The starting design was a 93-residue helical minibinder set against a GNAT family acetyltransferase from Streptomyces. All structures were computed, and whether a swap strengthened, weakened or preserved binding was likewise predicted rather than measured.

Target sequence: MGHVAVRPAVESEAPSVSRVMADSLRNGYLPLLGKAEVERLVGRYCSLSRIRTEIGAPGSGPGWLGWLVAADPDGDVLGAAAGGVAEAGAGEVYCLCVTADRRREGIGSALLEAMSEQQRDAGARRQLISLHSPRDPLLPFLNRHGFRPSEEKFGGMRYARPL

Starting binder: MSVEEKIKEYIKKFKELSEKFKKGPKEEAEKLLDEVMDFMYKSLKYVKENGSEEEFKKLKEIFDKETEELFDIFDSLGFPVVMLYSYAIAEFR

In silico complex, binder last:
């Protein structure tokens, strides 16, 4: 990981965040969701204008902490994460994605740790992430970081760990 | 109670919860939307397991159309859309 910095995203990075998120959906979720649903999610969540707004307005809603990026020394975005602290004082991880060719280099772990620091500083004592399939490719990563099943929700499972 | 009667009850309750979200204070918006979405998924699960494929598809169509409106309202309150990501992946298609 020695050449990758994790930091808050800047607005000029919105295209890169959009790309990493869209690639993560297309490469990781096609078998689970099918092409039509993957493209619907890309349209809803990866649009440039939505990402730019989300980057430019940390704190715009209750508990919103914004986007983090993992970037190399050349400024190339290799991963991104979005999160906040919910009303109940739980750190929510809304999105965590790493470009496919840089996985297993600790980038996801660095993003998660940086988000955890933000969430602890904001008062969170536990961290939550929701998965909607036991075949979700993120599940082995969550298991390695101490997440355990906590609550069934929306046809899926909310995973929790202490912060 | 028949599945048909359950579906009518579910649509009525869904609309009640949707109105509670729409009328609720901004501070409670995430929690109230969470209640709507949880009820929707539990209702769809019941109908998938106990009803016909046609009944499931009709109910899902009604809920999907309404939830797009609810998501637009949530966005208009200033909440980032990525906060809705956990609701968007569905195995009920």
């Amino acid at each position: 990981m020695g050449h990758v910095a994790v930091r808050p995203a800047v607005e000029s990075e919105a295209p890169s965040v959009s790309r990493v998120m869209a690639d993560s959906l297309r490469n990781g979720y096609l078998p689970l969701l099918g092409k039509a649903e993957v493209e619907r999610l890309v349209g809803r969540y990866c649009s440039l204008s939505r990402i730019r707004t989300e980057i430019g307005a940390p704190g715009s809603g209750p508990g919103w902490l914004g986007w983090l990026v993992a970037a190399d020394p050349d400024g190339d975005v290799l991963g991104a994460a979005a999160g906040g602290v919910a009303e109940a004082g739980a750190g929510e991880v809304y999105c965590l994605c790493v470009t496919a060719d840089r996985r297993r280099e600790g980038i996801g772990s660095a993003l998660l740790e940086a988000m955890s620091e933000q969430q602890r500083d904001a008062g969170a004592r536990r961290q939550l992430i929701s998965l909607h399939s036991p075949r979700d490719p993120l599940l082995p990563f969550l298991n390695r970081h101490g997440f355990r099943p906590s609550e069934e929700k929306f046809g899926g499972m909310r995973y929790a760990r202490p912060l | 109670m028949s599945v048909e009667e359950k579906i009518k009850e579910y649509i009525k309750k869904f609309k009640e919860l949707s109105e509670k979200f729409k009328k609720g204070p901004k501070e409670e918006a995430e929690k109230l939307l969470d209640e709507v979405m949880d009820f929707m998924y539990k209702s769809l699960k019941y109908v998938k397991e106990n009803g016909s494929e046609e009944e499931f598809k009709k109910l899902k169509e009604i809920f999907d159309k309404e939830t797009e409106e609810l998501f637009d309202i949530f966005d208009s309150l200033g909440f980032p859309v990525v906060m809705l990501y956990s609701y968007a992946i569905a195995e009920f298609r």

The binder's fourth helix and the loop before it formed the core of the interface, laying residues 79 to 89 against target P62, W64, W67, Y45, Y94, H132 and F154. Helix 2 gathered around target F154, while D72 and D75 on helix 3 formed salt bridges with target R44 and R50.

## Position 93

The first variant swapped R to L at position 93, the binder's last residue, and predicted binding was improved. The arginine had formed a salt bridge with target E37, whereas leucine found no lasting partner. The binder shifted, gaining a backbone hydrogen bond from Y85 to target H132 and losing the bridge from D72 to target R44. The benefit may have come from this repositioning. The variant became the current lead.

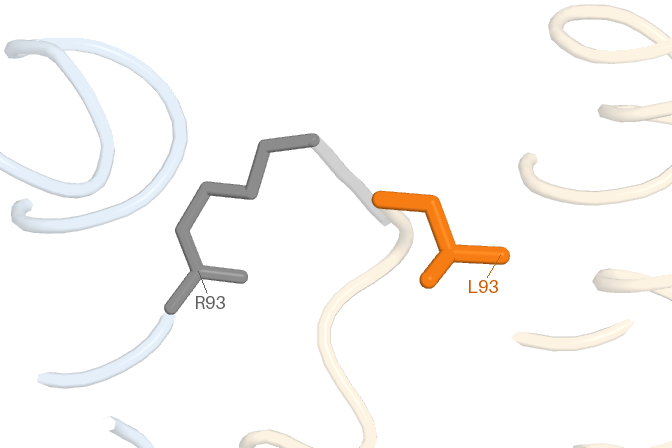
R to L at position 93, with the old binder laid onto the new pose; old side chains are gray, new ones orange, and target residues, when near enough to draw, blue. Here and below, any dashes link polar atoms that lie close in one sampled model; some don't hold up in repeat predictions, and the text doesn't count them.

## Positions 38 and 78

Swapping D to K at position 38 and G to T at position 78 was expected to reduce affinity. On helix 2, lysine lost the aspartate's contact with target F154. In the loop, threonine gave up the glycine's backbone hydrogen bonds to target S60 and G61, and the binder sat differently. Either swap could have been responsible, and neither was kept.

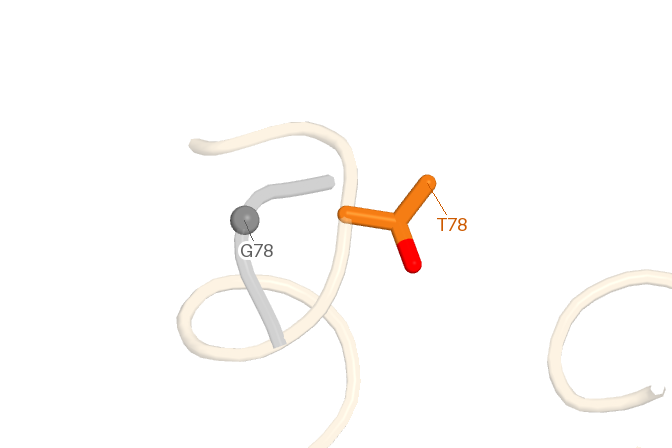
G to T at position 78, with the old binder laid onto the new pose.

## Positions 30, 41 and 86

With E to I at position 30, Y to G at position 41 and S to K at position 86, predicted binding was greatly improved. Isoleucine gave helix 2 a nonpolar contact with target P62, where glutamate had held none. Glycine removed a ring that had rested on target F154 and G155. Lysine, replacing a loosely engaged serine, lay against target F154 and hydrogen-bonded through its backbone to target S130.

Binder D38 also gained a hydrogen bond to the backbone of target F154, and binder K45 a salt bridge with target E152. Removing the tyrosine may have let helix 2 settle closer, though no swap was isolated. All three entered the current lead.

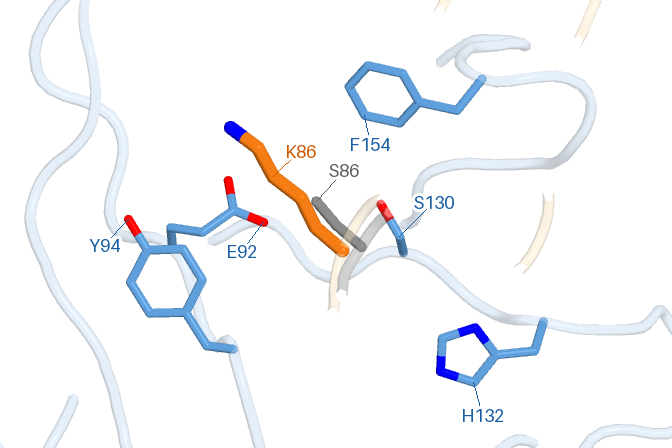
S to K at position 86, with target E92, Y94, S130, H132 and F154.

## Positions 85 and 91

Y to Q at position 85 and E to S at position 91, both on helix 4, left predicted binding essentially unchanged. The tyrosine had rested against target L25, Y45 and H132, while glutamine only grazed target Y45 and Y94. Serine lost the glutamate's salt bridges to target R40 and R44. As the pose shifted, binder D72 paired with target R44 again, perhaps compensating. The current lead stayed.

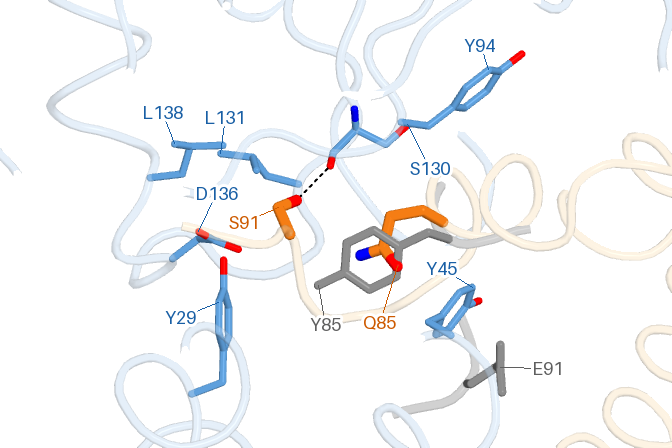
Y to Q at position 85 and E to S at position 91, with target residues including Y45, Y94 and L131.

## Position 89

After a swap of I to T at position 89, predicted binding was about the same. Threonine kept the isoleucine's contacts with target H132, F154 and G156 and added G155. This part of helix 4 apparently tolerated a smaller, more polar side chain, but the swap was not adopted.

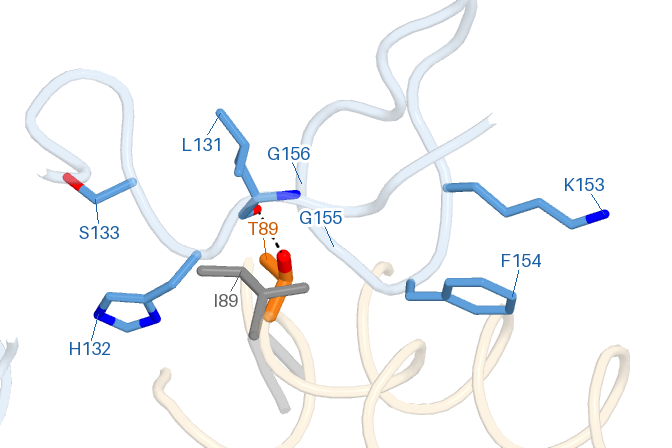
I to T at position 89, with target residues including H132, F154, G155 and G156.

## Positions 31 and 82

This variant paired K to H at position 31 with V to R at position 82, and predicted binding was reduced. The histidine on helix 2 merely brushed target E87, where lysine had had no steady partner. The valine had occupied a pocket lined by target E54, W64, W67 and A82. Arginine reached further, to target M21, Y45 and C95, and formed a salt bridge with E54. Burying a charge among largely nonpolar residues may have cost more than those contacts returned. Both swaps were dropped.

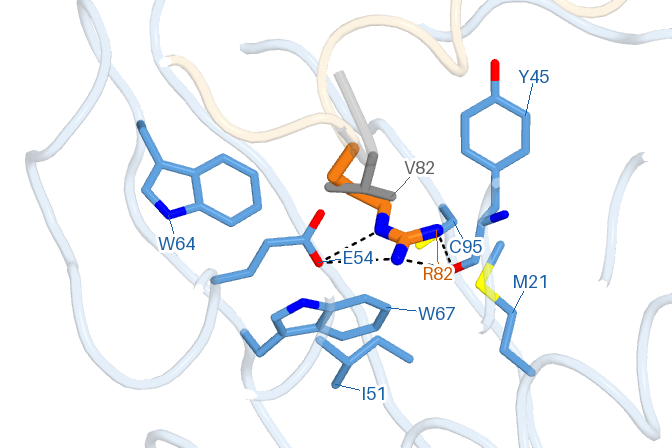
V to R at position 82, with target residues including M21, Y45, E54, W64 and W67.

## Positions 37, 41 and 82

Combining M to W at position 37, G to Q at position 41 and V to N at position 82 made little difference to predicted binding. Tryptophan engaged target F154 less than methionine had, while glutamine filled space beside target F154 and G155. Asparagine, close to valine in size, retained contact with target W64 and W67. The salt bridges from binder K45 to target E152 and binder E68 to target R40 disappeared, so gains and losses may have cancelled. The current lead was retained.

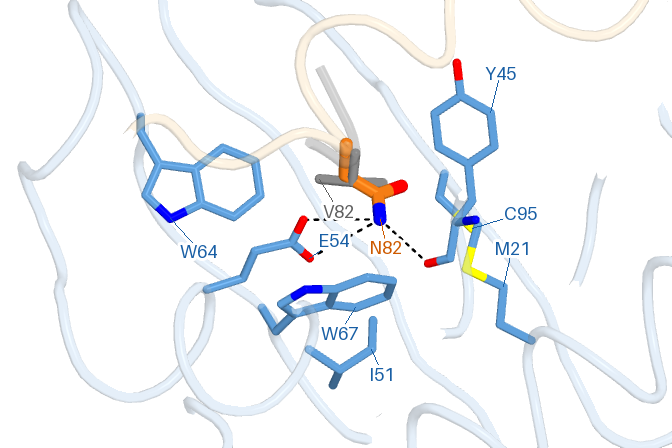
V to N at position 82, with target residues including E54, W64 and W67.

## Positions 38, 75 and 87

Together, D to N at position 38, D to S at position 75 and Y to R at position 87 were expected to reduce affinity. Asparagine preserved the hydrogen bond to the backbone of target F154 but lost contact with K153, and serine gave up the salt bridge to target R50. Arginine still lay on target F154 and paired with target E92, yet came close to the positive target R158. Lost attraction and new repulsion were both plausible causes. None of the swaps was kept.

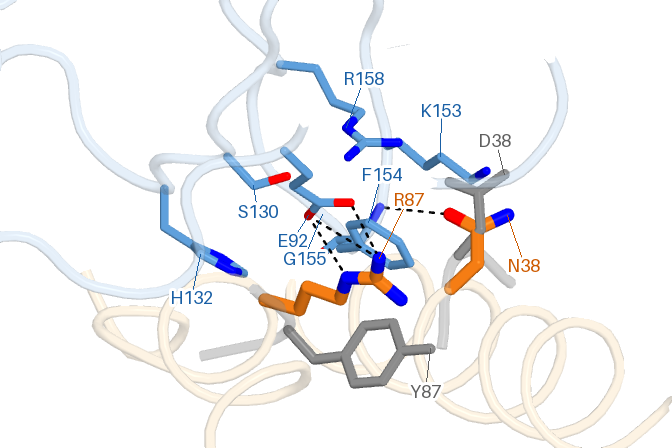
D to N at position 38 and Y to R at position 87, with target residues including E92, K153, F154 and R158.

## Positions 75 and 86

When D to W at position 75 accompanied K to A at position 86, predicted binding was reduced. Tryptophan leaned on target R50 and T53 but could not replace the aspartate's charge pairing. Alanine kept the backbone hydrogen bond to target S130 and touched target Y94, while losing the lysine's contact with target F154. Either loss might explain the result, and the current lead stood.

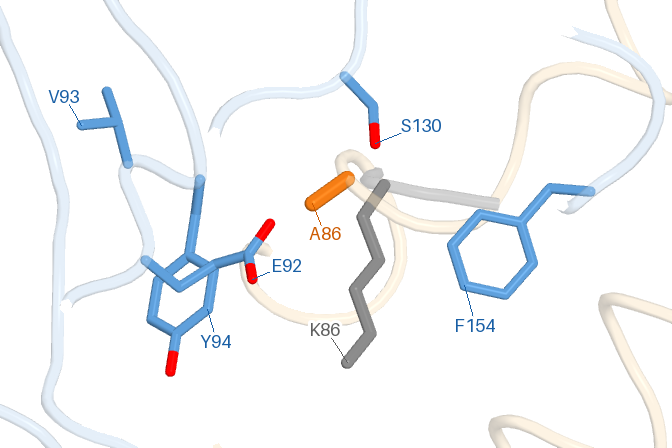
K to A at position 86, with target E92, V93, Y94, S130 and F154.

## Positions 85 and 89

Swapping Y to Q at position 85 and I to A at position 89 was expected to enhance affinity. This time glutamine settled against target Y45 and Y94, with a backbone hydrogen bond to Y45. Alanine only skimmed target H132, F154 and G156, where isoleucine had pressed against them. Elsewhere, binder V82 reached target Y94 and binder F92 reached target L32. Less bulk may have let helix 4 seat more comfortably, although the alanine was never tested alone. This variant became the current lead.

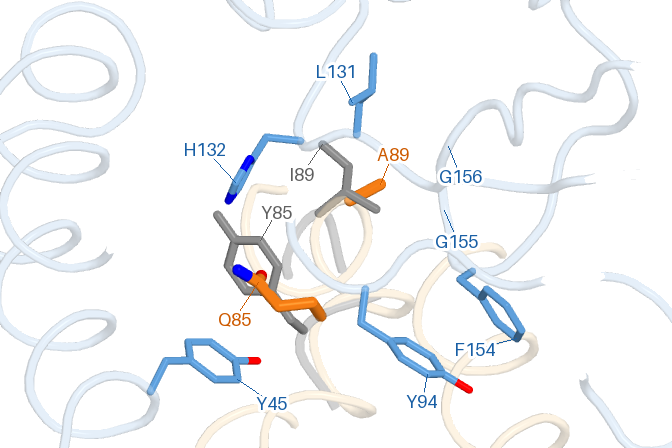
Y to Q at position 85 and I to A at position 89, with target residues including Y45, Y94, H132 and F154.

## Position 90

With A to V at position 90, predicted binding held steady. Both residues made the same backbone hydrogen bond to target F154, and valine added nonpolar contact with F154 and G155. The extra surface brought no evident benefit, so alanine remained.

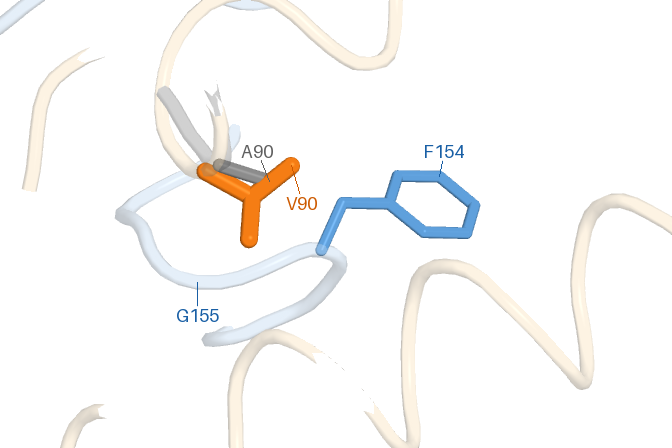
A to V at position 90, with target F154 and G155.

## Position 82

A lone swap of V to H at position 82 left predicted binding much as it was. Histidine stayed against target W64 and W67 and added hydrogen bonds to target E54 and the backbone of Y45, while binder Q85 lost its own bond to that tyrosine. The pocket seemed able to accept a larger, mostly uncharged side chain without rewarding it. Valine was retained.

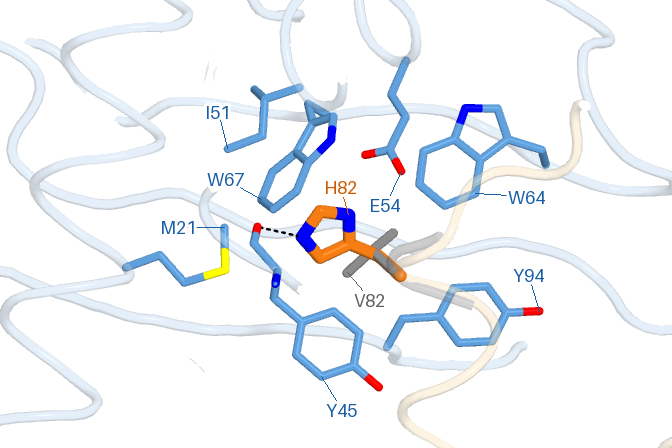
V to H at position 82, with target residues including Y45, E54, W64 and W67.

## Positions 30, 45 and 80

The swaps I to H at position 30, K to S at position 45 and P to V at position 80 were expected to reduce affinity sharply. Histidine still met target P62, and valine still met target E54 and W64, but serine lost the salt bridge to target E152. The binder shifted, and its Q85 came away from target Y45. Besides the missing charge, losing proline's rigidity just before helix 4 may have mattered. The variant was set aside.

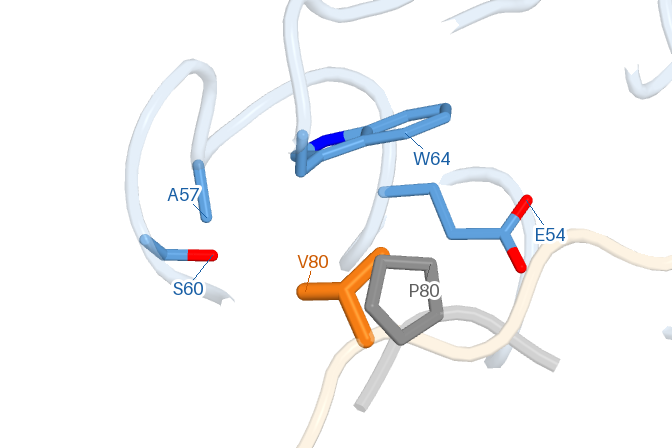
P to V at position 80, with target E54, A57, S60 and W64.

## Positions 41, 68 and 84

This variant carried G to H at position 41, E to Q at position 68 and L to Y at position 84, and predicted binding was greatly reduced. Histidine pressed on target F154 and G155, which glycine had hardly reached, and binder K45 lost its hold on target E152 and G155. Glutamine forfeited the salt bridges to target R40 and R44, while tyrosine lay on target Y45 as leucine had. Crowding and lost charge pairing were both possible causes. The current lead was kept.

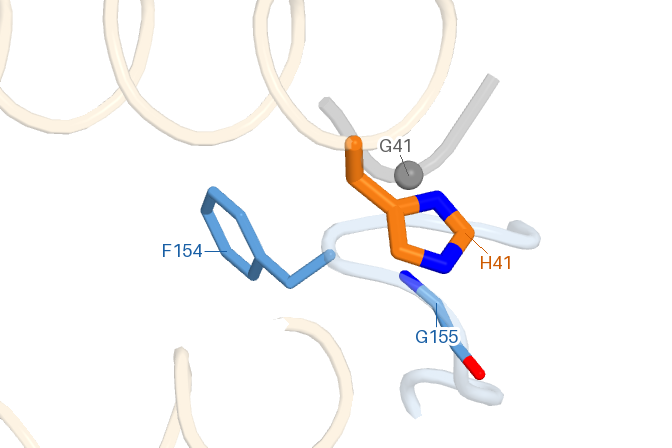
G to H at position 41, with target F154 and G155.

## Positions 80 and 82

P to N at position 80 together with V to R at position 82 reduced predicted binding. Asparagine kept the proline's contacts with target E54 and W64. Arginine again reached target M21 and paired with E54, but lacked the valine's backbone hydrogen bond to that glutamate. A buried charge or a looser loop could account for the result. Neither swap went forward.

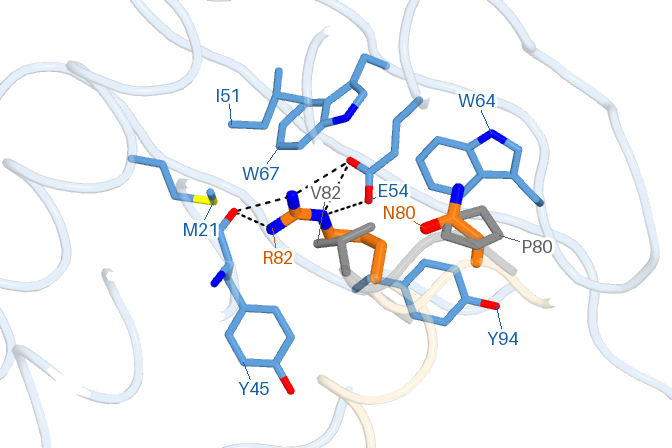
P to N at position 80 and V to R at position 82, with target residues including M21, E54, W64 and W67.

## Position 38

Following D to E at position 38, predicted binding was effectively unchanged. The longer acid touched target K153 and F154 and hydrogen-bonded to the F154 backbone, just as aspartate had. Either length appeared to suit this site, and aspartate stayed.

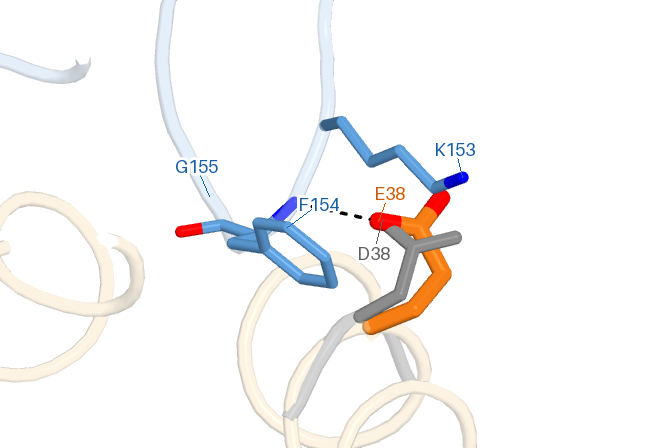
D to E at position 38, with target K153, F154 and G155.

## Position 85

Swapping Q to S at position 85 was expected to preserve affinity. Serine gave up the glutamine's packing against target Y45 and Y94, but kept the backbone hydrogen bond to Y45 and added a bond to the backbone of Y94. The exchange looked roughly even, and the current lead kept glutamine.

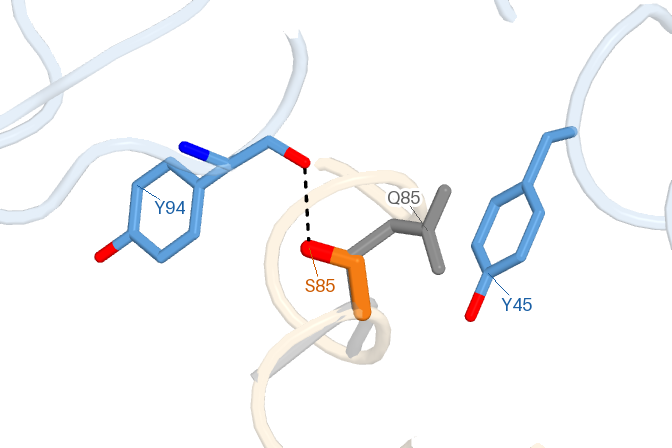
Q to S at position 85, with target Y45 and Y94.

## Positions 30, 45 and 80 again

With I to Y at position 30, K to T at position 45 and P to D at position 80, predicted binding was greatly reduced. The old residues had engaged target P62, E152, G155, E54 and W64. The variant could not be placed reliably on the target, so no new contacts were available to explain the result. An aspartate near target E54 might have been repelled. The swaps were discarded.

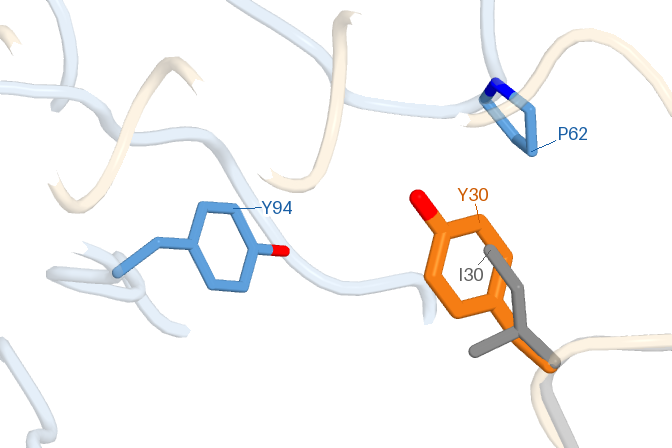
I to Y at position 30, with the variant laid onto the earlier design's pose beside target P62 and Y94.

## The resulting design and what the predictions favored

The best design overall was the variant with Y to Q at position 85 and I to A at position 89, which also inherited L93, I30, G41 and K86. Its predicted binding was greatly improved over the start, and its interface was modelled with confidence.

Final binder: MSVEEKIKEYIKKFKELSEKFKKGPKEEAIKLLDEVMDFMGKSLKYVKENGSEEEFKKLKEIFDKETEELFDIFDSLGFPVVMLQKYAAAEFL

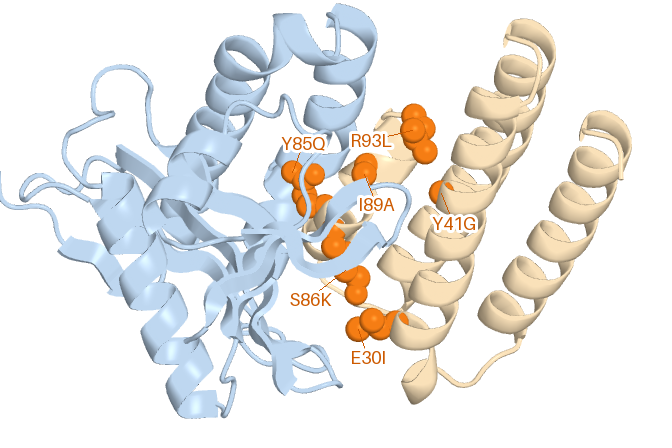
The whole final complex, with the target pale blue, the binder pale orange and side chains that differ from the start as orange spheres.

The predictions favored an interface carried by helix 4 and its preceding loop. Nonpolar binder residues F79 to L84 covered target P62, W64, W67, Y45 and Y94. Position 82 suited valine and tolerated histidine or, alongside other swaps, asparagine. Further along, a modest polar residue at 85 was favored in combination with a small one at 89, while the long K86 and aromatic Y87 lay against target F154.

Around this core, the favored helix 2 had a nonpolar residue at 30, an acid at 38, glycine at 41 and lysine at 45 facing target E152. On helix 3, acids at 68 and 75 matched target R40, R44 and R50.

The predictions argued against arginine at 82, replacing P80 or K45, and removing the acids at 38, 68 or 75, although each of these came only in combination with other swaps. Added contact alone was a poor guide, since larger side chains at 82 and 90 touched more of the target without improving predicted binding.